User: What is the target, and where does the antibody meet it?

Expert: It is a RusA-like resolvase from Actinoplanes, possibly just one domain of the protein. The site spans a helix, neighbouring strands and loops. All structures and binding effects here are computed, not measured, and may be mistaken.

User: The target sequence is: MTAATGTRTWVLRFPAPAEWLSANKRYKRRPDVAIRAWRQATALHARSAQLPRDLQQISVYATLHFTNDRRRDAHNYMAVVKCCVDGLVDYGLIPDDRREHLLWTAITEGDKVPAGPLKALGEIELRIVAEAS

The starting antibody Fv is: VH: EVQLQQSGVELVRAGSSVKMSCKASGYTFTSYIMNWVKQRPGQGLEWIGYNRPDIDSTTYNEKFKGKTTLTVDKSSNTAYMQLRSLTSEDSAVYFCARTLGSSSLGLLFYWGQGTTLTVSS VL: DIQMTQIPSSLSASLGDRVSISCRASQDIGLLLNWYQQKPDGTIKLLIYFASNLVSGVPSRFSGSGSGTDYSLTISNLEQEDIATYFCQQLDSNPFTFGGGTKLEIK

Here is the predicted structure of the unmutated complex.
Amino acid sequence: MTAATGTRTWVLRFPAPAEWLSANKRYKRRPDVAIRAWRQATALHARSAQLPRDLQQISVYATLHFTNDRRRDAHNYMAVVKCCVDGLVDYGLIPDDRREHLLWTAITEGDKVPAGPLKALGEIELRIVAEAS
Amino acid sequence: EVQLQQSGVELVRAGSSVKMSCKASGYTFTSYIMNWVKQRPGQGLEWIGYNRPDIDSTTYNEKFKGKTTLTVDKSSNTAYMQLRSLTSEDSAVYFCARTLGSSSLGLLFYWGQGTTLTVSS
Amino acid sequence: DIQMTQIPSSLSASLGDRVSISCRASQDIGLLLNWYQQKPDGTIKLLIYFASNLVSGVPSRFSGSGSGTDYSLTISNLEQEDIATYFCQQLDSNPFTFGGGTKLEIK
């Protein structure tokens, strides 16, 4: 019996839990609060969505949804994606973020979302693709 | 902006069935999960189940699986709950509630106003 | 089923007081706990999700804490509008059970 494609995809989309982390932004206060918030939110959303555990290889495609039309270079926000991947590791989706387990990360800017009670800072979408192992 | 408008008060006889509605607006209906919650007078909240419109799936609290049918109509952005074989135990307020995120199964942020059901013997 | 034990079932306090409501799960729920407020008119809103995340627009006098099986909601500087019934809910496994509720009154 020949296995079908082993590619599986999950999507986590949730409100930004803290300030966006940007390479161009100088932080006057400790950015570690925001780092922990992004990491923990990702782990909790993964658990709430009942994502699988112990996958061997994934790729993560992040889309950032801001609340305004300000011009941005999405690449400057890779620290956010790193925090989210750390959260996926904390959850147990993959053992760690080394190359044998995290094949690819990508980041892009998506459509503007209106600010609201839960998404005053916007939203992130993580599309997680598991490769056949 | 996001609104969940539930159907009106229901007064029905024991043994019959009722179908109540929850019309959603202000968001992409298929992108979020619709839950239902029961509250009997003077009592707490009970989670009934949810629909995932994007994959046409339904999940129930086992307690309600024989009593309820949860459906969605994607063309009208409306969720429905049907209760069958009504008894006085079914007299309650029933809420629909939409999740916070697209994957946060029972995390209920947007709530309807509730539909009051009274079952007469 | 995960049982959620909420204490106290009712609470009477004065304006300006600090009050706490306890919620205990029958097993570790990994911070997957929400707090809801139901006003006397029956309307329900989410106050806190994932144990400690305050919903935007909810007054900062509300806070949540806890881990594992033990969680609490704290209201500091109690105000008249806080008259309500408060419910916790676990999100870790089906069925997503609620606590029995805490009716808060201002004397």

I call its heavy chain HC and its light chain LC, and number each chain sequentially. What happens with HC tyrosine 32 to lysine plus LC leucine 32 to aspartate?

Expert: This variant is expected to be a much weaker binder. HC Tyr32 in CDR-H1 only grazes target Glu123, while LC Leu32 in CDR-L1 rests against target Arg47 and Ser48. With both swaps, no reliable pose emerges. Burying a charge at LC 32 may be costly, but either swap could be responsible. The start remains the reference, meaning the best design so far.

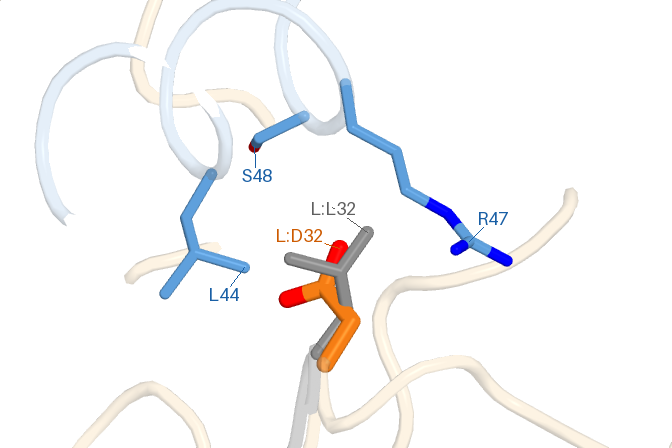
LC leucine 32 to aspartate, overlaid on the earlier pose near target Leu44, Arg47 and Ser48, with the old side chain gray, the new orange and target residues blue. Throughout, dashed lines are the polar contacts of just the one model drawn; the text follows the consensus of the predictions, so the two can differ.

User: What about LC leucine 31 to isoleucine?

Expert: Expect a weaker binder. Leu31 in CDR-L1 lies against target Leu44. The variant docks differently, with Ile31 touching target Ala37 and making a backbone hydrogen bond to Gln40. Both side chains are hydrophobic, so shape probably matters. Leucine stays.

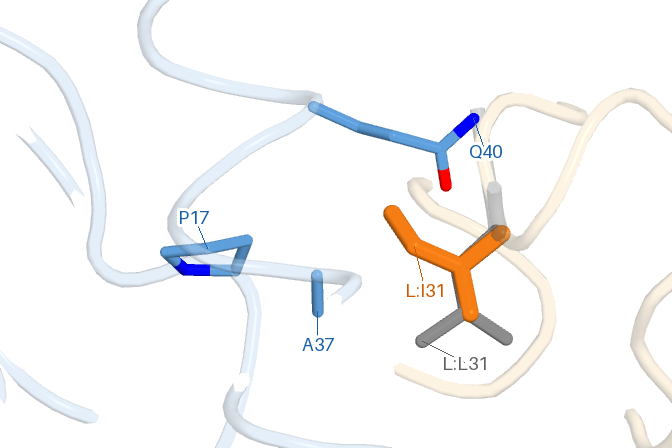
LC leucine 31 to isoleucine near target Ala37 and Gln40, with the old binder overlaid on the new pose.

User: And LC isoleucine 29 to tyrosine with LC glycine 30 to leucine?

Expert: A much weaker binder is predicted, so neither is kept. Tyr29 only brushes target Arg47, as Ile29 does, and Leu30 loses glycine's faint contact with target Leu44 and Arg47. The pose shifts and LC Leu31 leaves Leu44, suggesting that the added bulk disturbs CDR-L1.

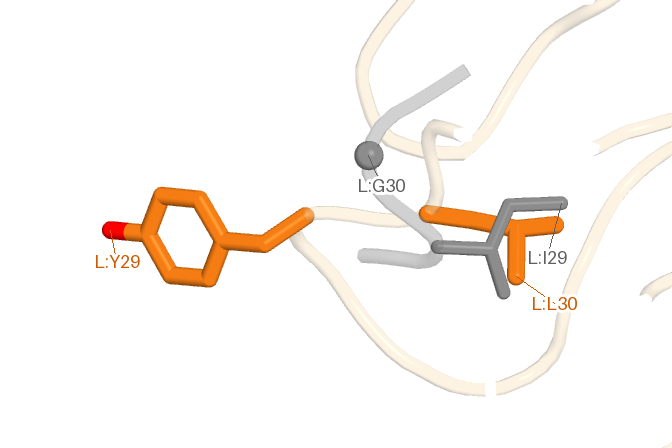
LC isoleucine 29 to tyrosine and glycine 30 to leucine, with the old binder overlaid on the new pose and no target residue near enough to draw.

User: How about LC glycine 30 to aspartate with LC serine 56 to phenylalanine?

Expert: The pair is expected to make a stronger binder and becomes the reference. Asp30 turns a marginal contact with target Arg47 into packing, a backbone hydrogen bond and a salt bridge. In CDR-L2, Phe56 covers target Pro117, Leu118 and Ala120, a hydrophobic patch that serine hardly reaches. Either gain could outweigh the contacts lost between LC Leu32 and target Ser48 and between LC Val55 and Leu118.

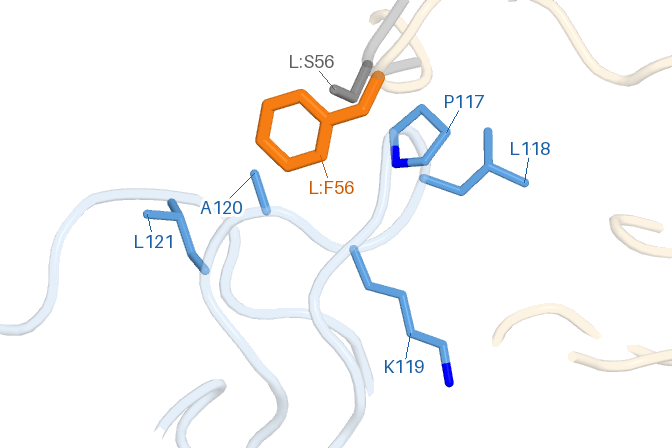
LC serine 56 to phenylalanine beside target Pro117, Leu118 and Ala120.

User: What does HC serine 102 to arginine do?

Expert: It is expected to give a much weaker binder. Ser102 in CDR-H3 hydrogen-bonds to the backbone of target Val11 and Arg13 and also pairs backbone to backbone with Arg13. Arginine merely leans on Arg13, apparently with nothing here to repay those bonds. The reference is unchanged.

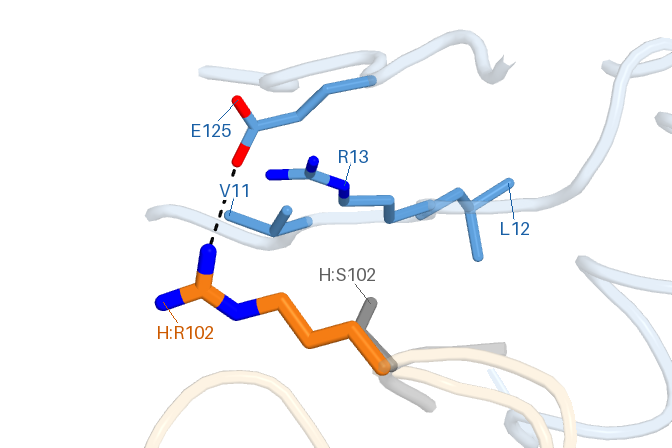
HC serine 102 to arginine near target Val11, Leu12 and Arg13.

User: And LC leucine 32 to isoleucine?

Expert: The prediction is a much weaker binder, so leucine stays. Ile32 keeps the contact with target Arg47 and adds Leu44, while HC Phe109 and LC Val55 gain packing on the target loop. These contacts do not explain the drop; branching next to the backbone may fit poorly.

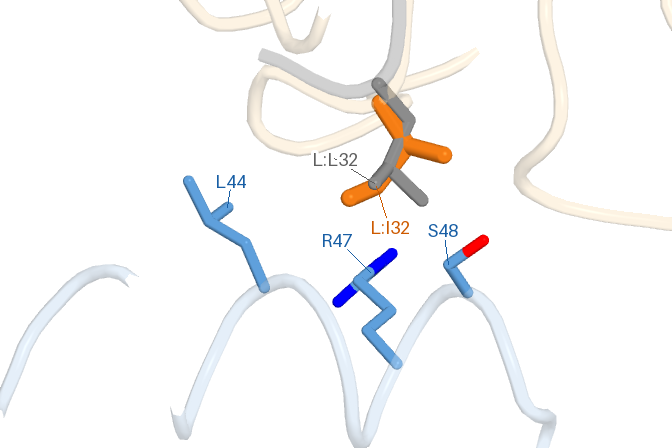
LC leucine 32 to isoleucine beside target Leu44, Arg47 and Ser48.

User: What about HC leucine 105 to phenylalanine plus LC phenylalanine 56 to histidine?

Expert: Together they are expected to yield a much weaker binder and are dropped. Leu105 in CDR-H3 touches target Ala49 and Gln50, but phenylalanine retains only Ala49. His56 gives up target Pro117, though it hydrogen-bonds to the Lys119 backbone. Lost packing at either position could be the cause.

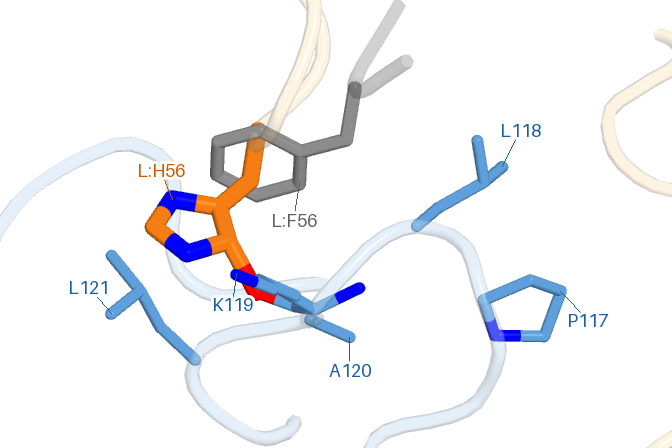
LC phenylalanine 56 to histidine near target Pro117, Leu118 and Lys119.

User: Suppose we take HC leucine 105 to aspartate and LC phenylalanine 96 to histidine?

Expert: That variant is predicted to be a much weaker binder, and it is discarded. No dependable pose is found. Phe96 in CDR-L3 only skims target Gln50, whereas Leu105 sits against Ala49 and Gln50. A carboxylate may suit that uncharged surface badly, though the swaps cannot be separated.

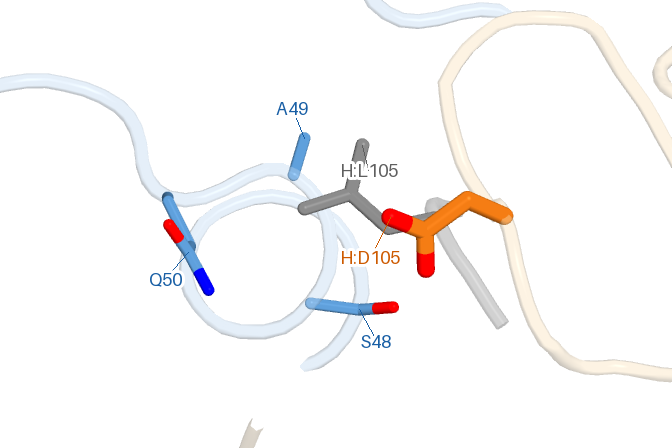
HC leucine 105 to aspartate near target Ser48, Ala49 and Gln50.

User: What about HC glycine 101 to alanine together with HC serine 102 to arginine?

Expert: This is expected to be a stronger binder and is the new reference. Gly101 scarcely touches target Arg13, while alanine's methyl meets Phe14. Arg102 again gives up serine's hydrogen bonds and sits near the like charge of Arg13, but now forms a salt bridge with target Glu123. HC Ser103 shifts its hydrogen bond from the Val11 backbone to that of Arg13. Since arginine alone fares badly, alanine makes the difference, perhaps by reshaping the loop. Alanine alone is untested.

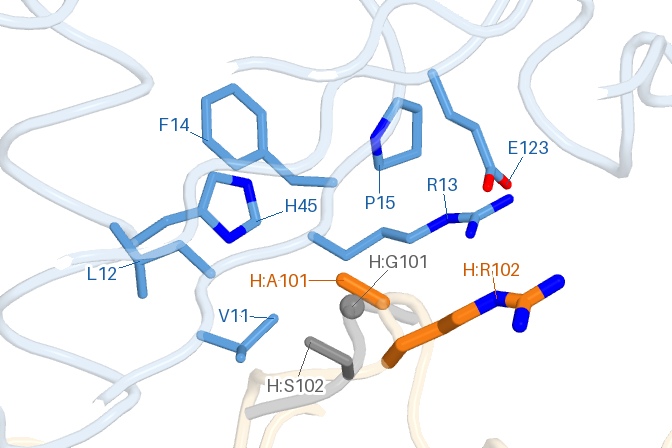
HC glycine 101 to alanine and serine 102 to arginine near target Arg13, Phe14 and Glu123.

User: And LC leucine 32 to glutamine?

Expert: It is expected to be about as strong a binder as the reference, which stays. Glutamine matches leucine's packing on target Arg47 and Ser48 and adds a hydrogen bond to the Leu44 backbone. That bond may just offset the cost of burying an amide.

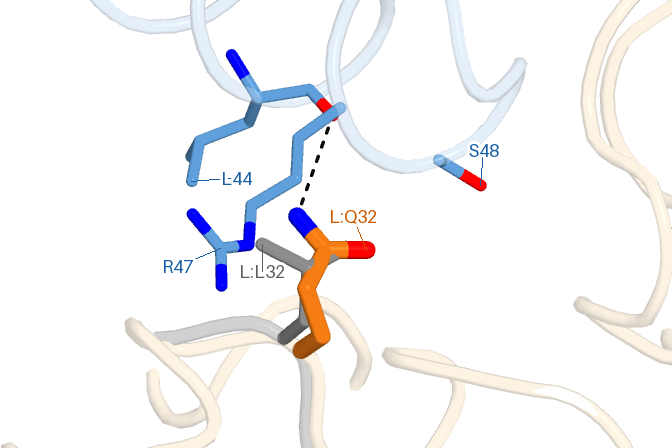
LC leucine 32 to glutamine beside target Leu44, Arg47 and Ser48.

User: How does HC tyrosine 110 to glutamine fare?

Expert: It comes out as a weaker predicted binder, so tyrosine stays. This CDR-H3 ring lies against target Pro117, as aromatic rings often do with proline, and glutamine holds no lasting contact. HC Arg102 also loses its bridge to target Glu123, and LC Tyr49 leaves Leu118.

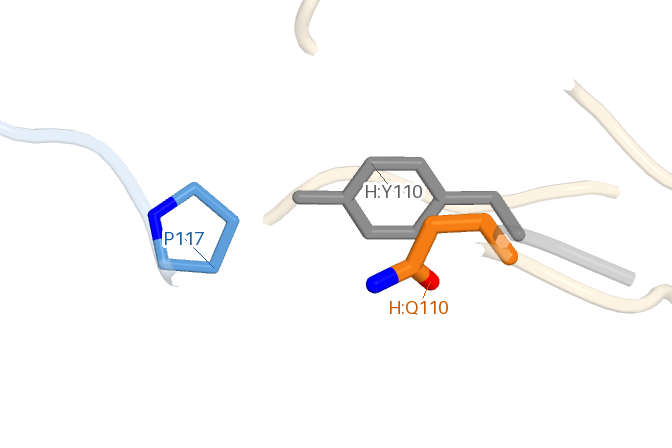
HC tyrosine 110 to glutamine beside target Pro117.

User: What about LC leucine 91 to phenylalanine?

Expert: A stronger binder is expected, and it becomes the reference. In CDR-L3, leucine hardly reaches target Ser48, while the larger ring settles against it. HC Ser104 and the HC Leu105 backbone gain hydrogen bonds to Ser48, and LC Asn94 gains one to target Gln50. Filling this space seems to seat both loops better.

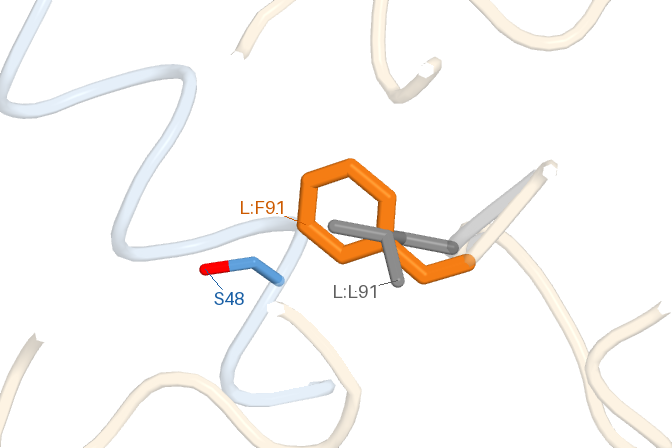
LC leucine 91 to phenylalanine beside target Ser48.

User: And HC arginine 102 to threonine?

Expert: Threonine is expected to make a weaker binder and is not kept. In this reference Arg102 pairs backbone to backbone with target Arg13. Threonine preserves that, adds a hydrogen bond and removes the like charge. However, HC Ser103 loses target Leu12 and Arg13, and HC Leu100 moves from Leu118 to Pro15. The cost may lie in these neighbouring changes.

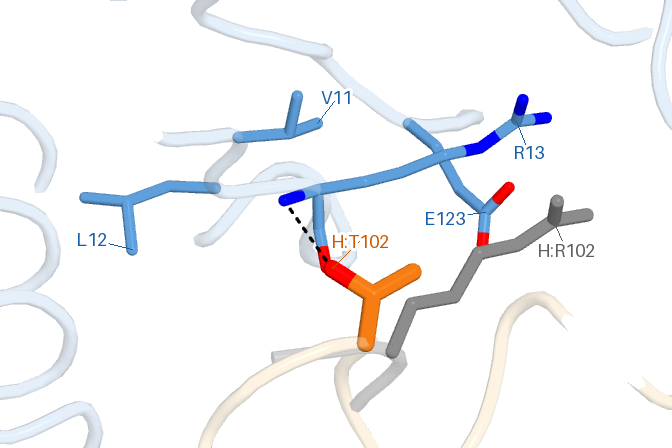
HC arginine 102 to threonine near target Val11, Arg13 and Glu123.

User: What does HC leucine 100 to glutamine do?

Expert: Expect a much weaker binder. Leu100 in CDR-H3 contacts target Leu118. Glutamine touches both Pro15 and Leu118, but HC Arg102 loses its hold on target Arg13. A polar amide between hydrophobic residues plausibly unsettles the loop. Leucine stays.

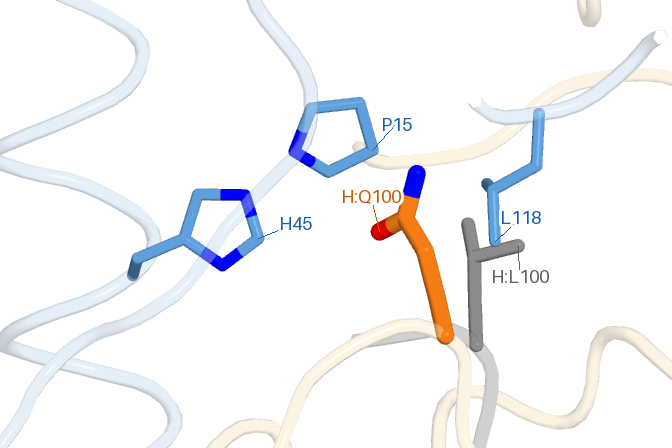
HC leucine 100 to glutamine near target Pro15, His45 and Leu118.

User: And LC tyrosine 49 to aspartate?

Expert: The result is predicted to be a much weaker binder, so tyrosine remains. Although a framework residue, Tyr49 presses against target Leu118. With aspartate, no convincing pose appears, probably because a short, charged side chain cannot cover that hydrophobic surface.

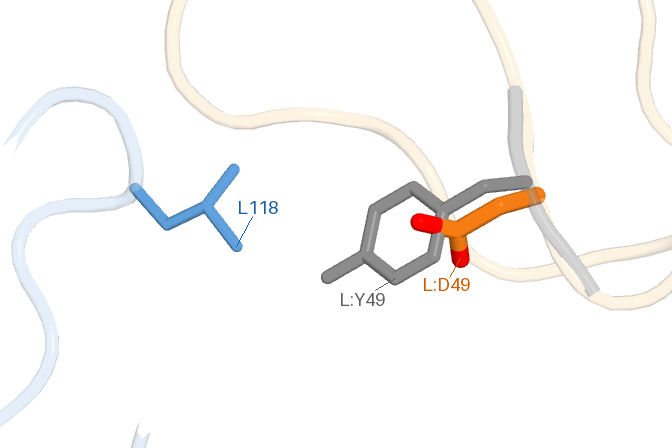
LC tyrosine 49 to aspartate beside target Leu118, with the variant overlaid on the earlier pose.

User: How about HC leucine 105 to glutamate plus LC aspartate 92 to histidine?

Expert: This pair is expected to be a much weaker binder and is set aside. Glu105 only grazes target Ser48, losing leucine's backbone bond there and its packing on Ala49 and Gln50. In CDR-L3, His92 forfeits aspartate's salt bridge with target Arg47 and just brushes Gln50. Either loss could matter.

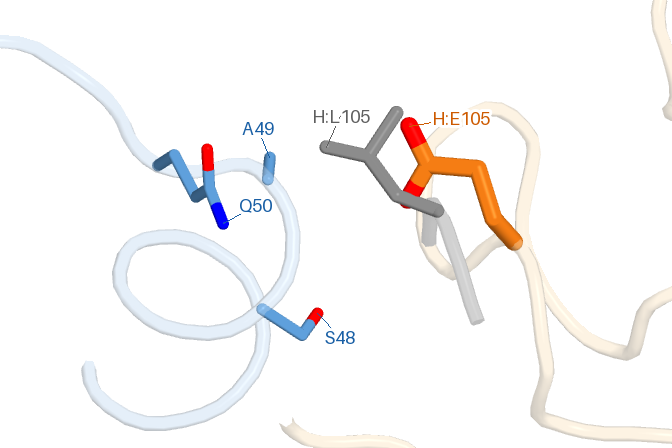
HC leucine 105 to glutamate near target Ser48, Ala49 and Gln50.

User: And HC arginine 102 to valine with LC aspartate 92 to phenylalanine?

Expert: A much weaker binder is expected, leaving the reference in place. Val102 retains backbone pairing and packing with target Arg13, but Phe92 cannot form the Arg47 salt bridge. HC Ser103 and Leu105 also lose hydrogen bonds to the target. The missing bridge is a plausible cause, though valine may contribute.

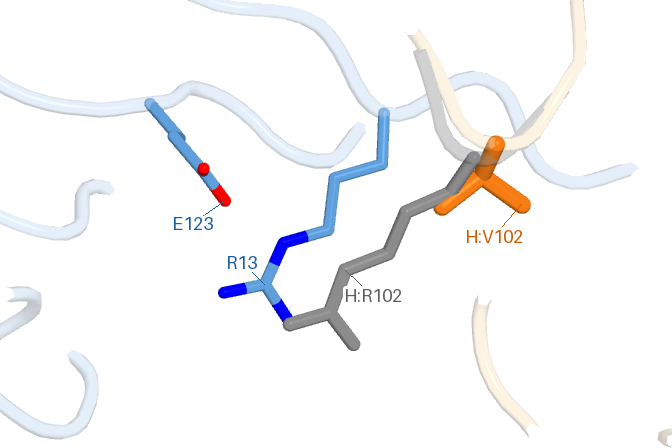
HC arginine 102 to valine near target Arg13 and Glu123.

User: Which design is best overall?

Expert: The one carrying HC Ala101 and Arg102 with LC Asp30, Phe56 and Phe91. It is expected to be a much stronger binder than the start, and its modelled interface is confident.

Its sequence is: VH: EVQLQQSGVELVRAGSSVKMSCKASGYTFTSYIMNWVKQRPGQGLEWIGYNRPDIDSTTYNEKFKGKTTLTVDKSSNTAYMQLRSLTSEDSAVYFCARTLARSSLGLLFYWGQGTTLTVSS VL: DIQMTQIPSSLSASLGDRVSISCRASQDIDLLLNWYQQKPDGTIKLLIYFASNLVFGVPSRFSGSGSGTDYSLTISNLEQEDIATYFCQQFDSNPFTFGGGTKLEIK

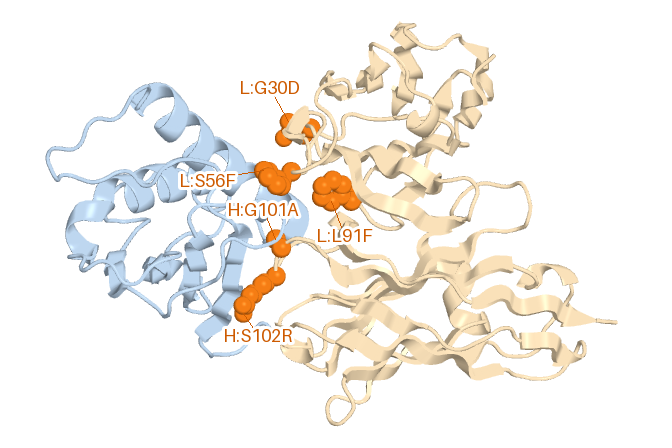
The final complex, with the target pale blue, the binder pale orange and side chains that differ from the start as orange spheres.

User: So what does this target want from a binder?

Expert: On the target helix, the predictions favor acidic LC Asp30 and Asp92 at Arg47, LC Leu31 and Phe50 against Leu44, and LC Phe91 against Ser48. LC 32 accepts leucine or glutamine, and HC 105 does best as leucine, beside target Ala49 and Gln50.

Around target Pro117 and Leu118, they favor hydrophobic and aromatic cover from HC Leu100, Phe109 and Tyr110 and LC Tyr49 and Phe56. Along the target strand, they favor HC Ala101 on Phe14, with HC Arg102 and Ser103 bonding to the Arg13 backbone.

They disfavor isoleucine at LC 31 or 32, polar replacements around Pro117 and Leu118, and HC Arg102 without Ala101. Acids at HC 105 and removal of LC Asp92 also look unfavorable, though that evidence comes only from paired swaps.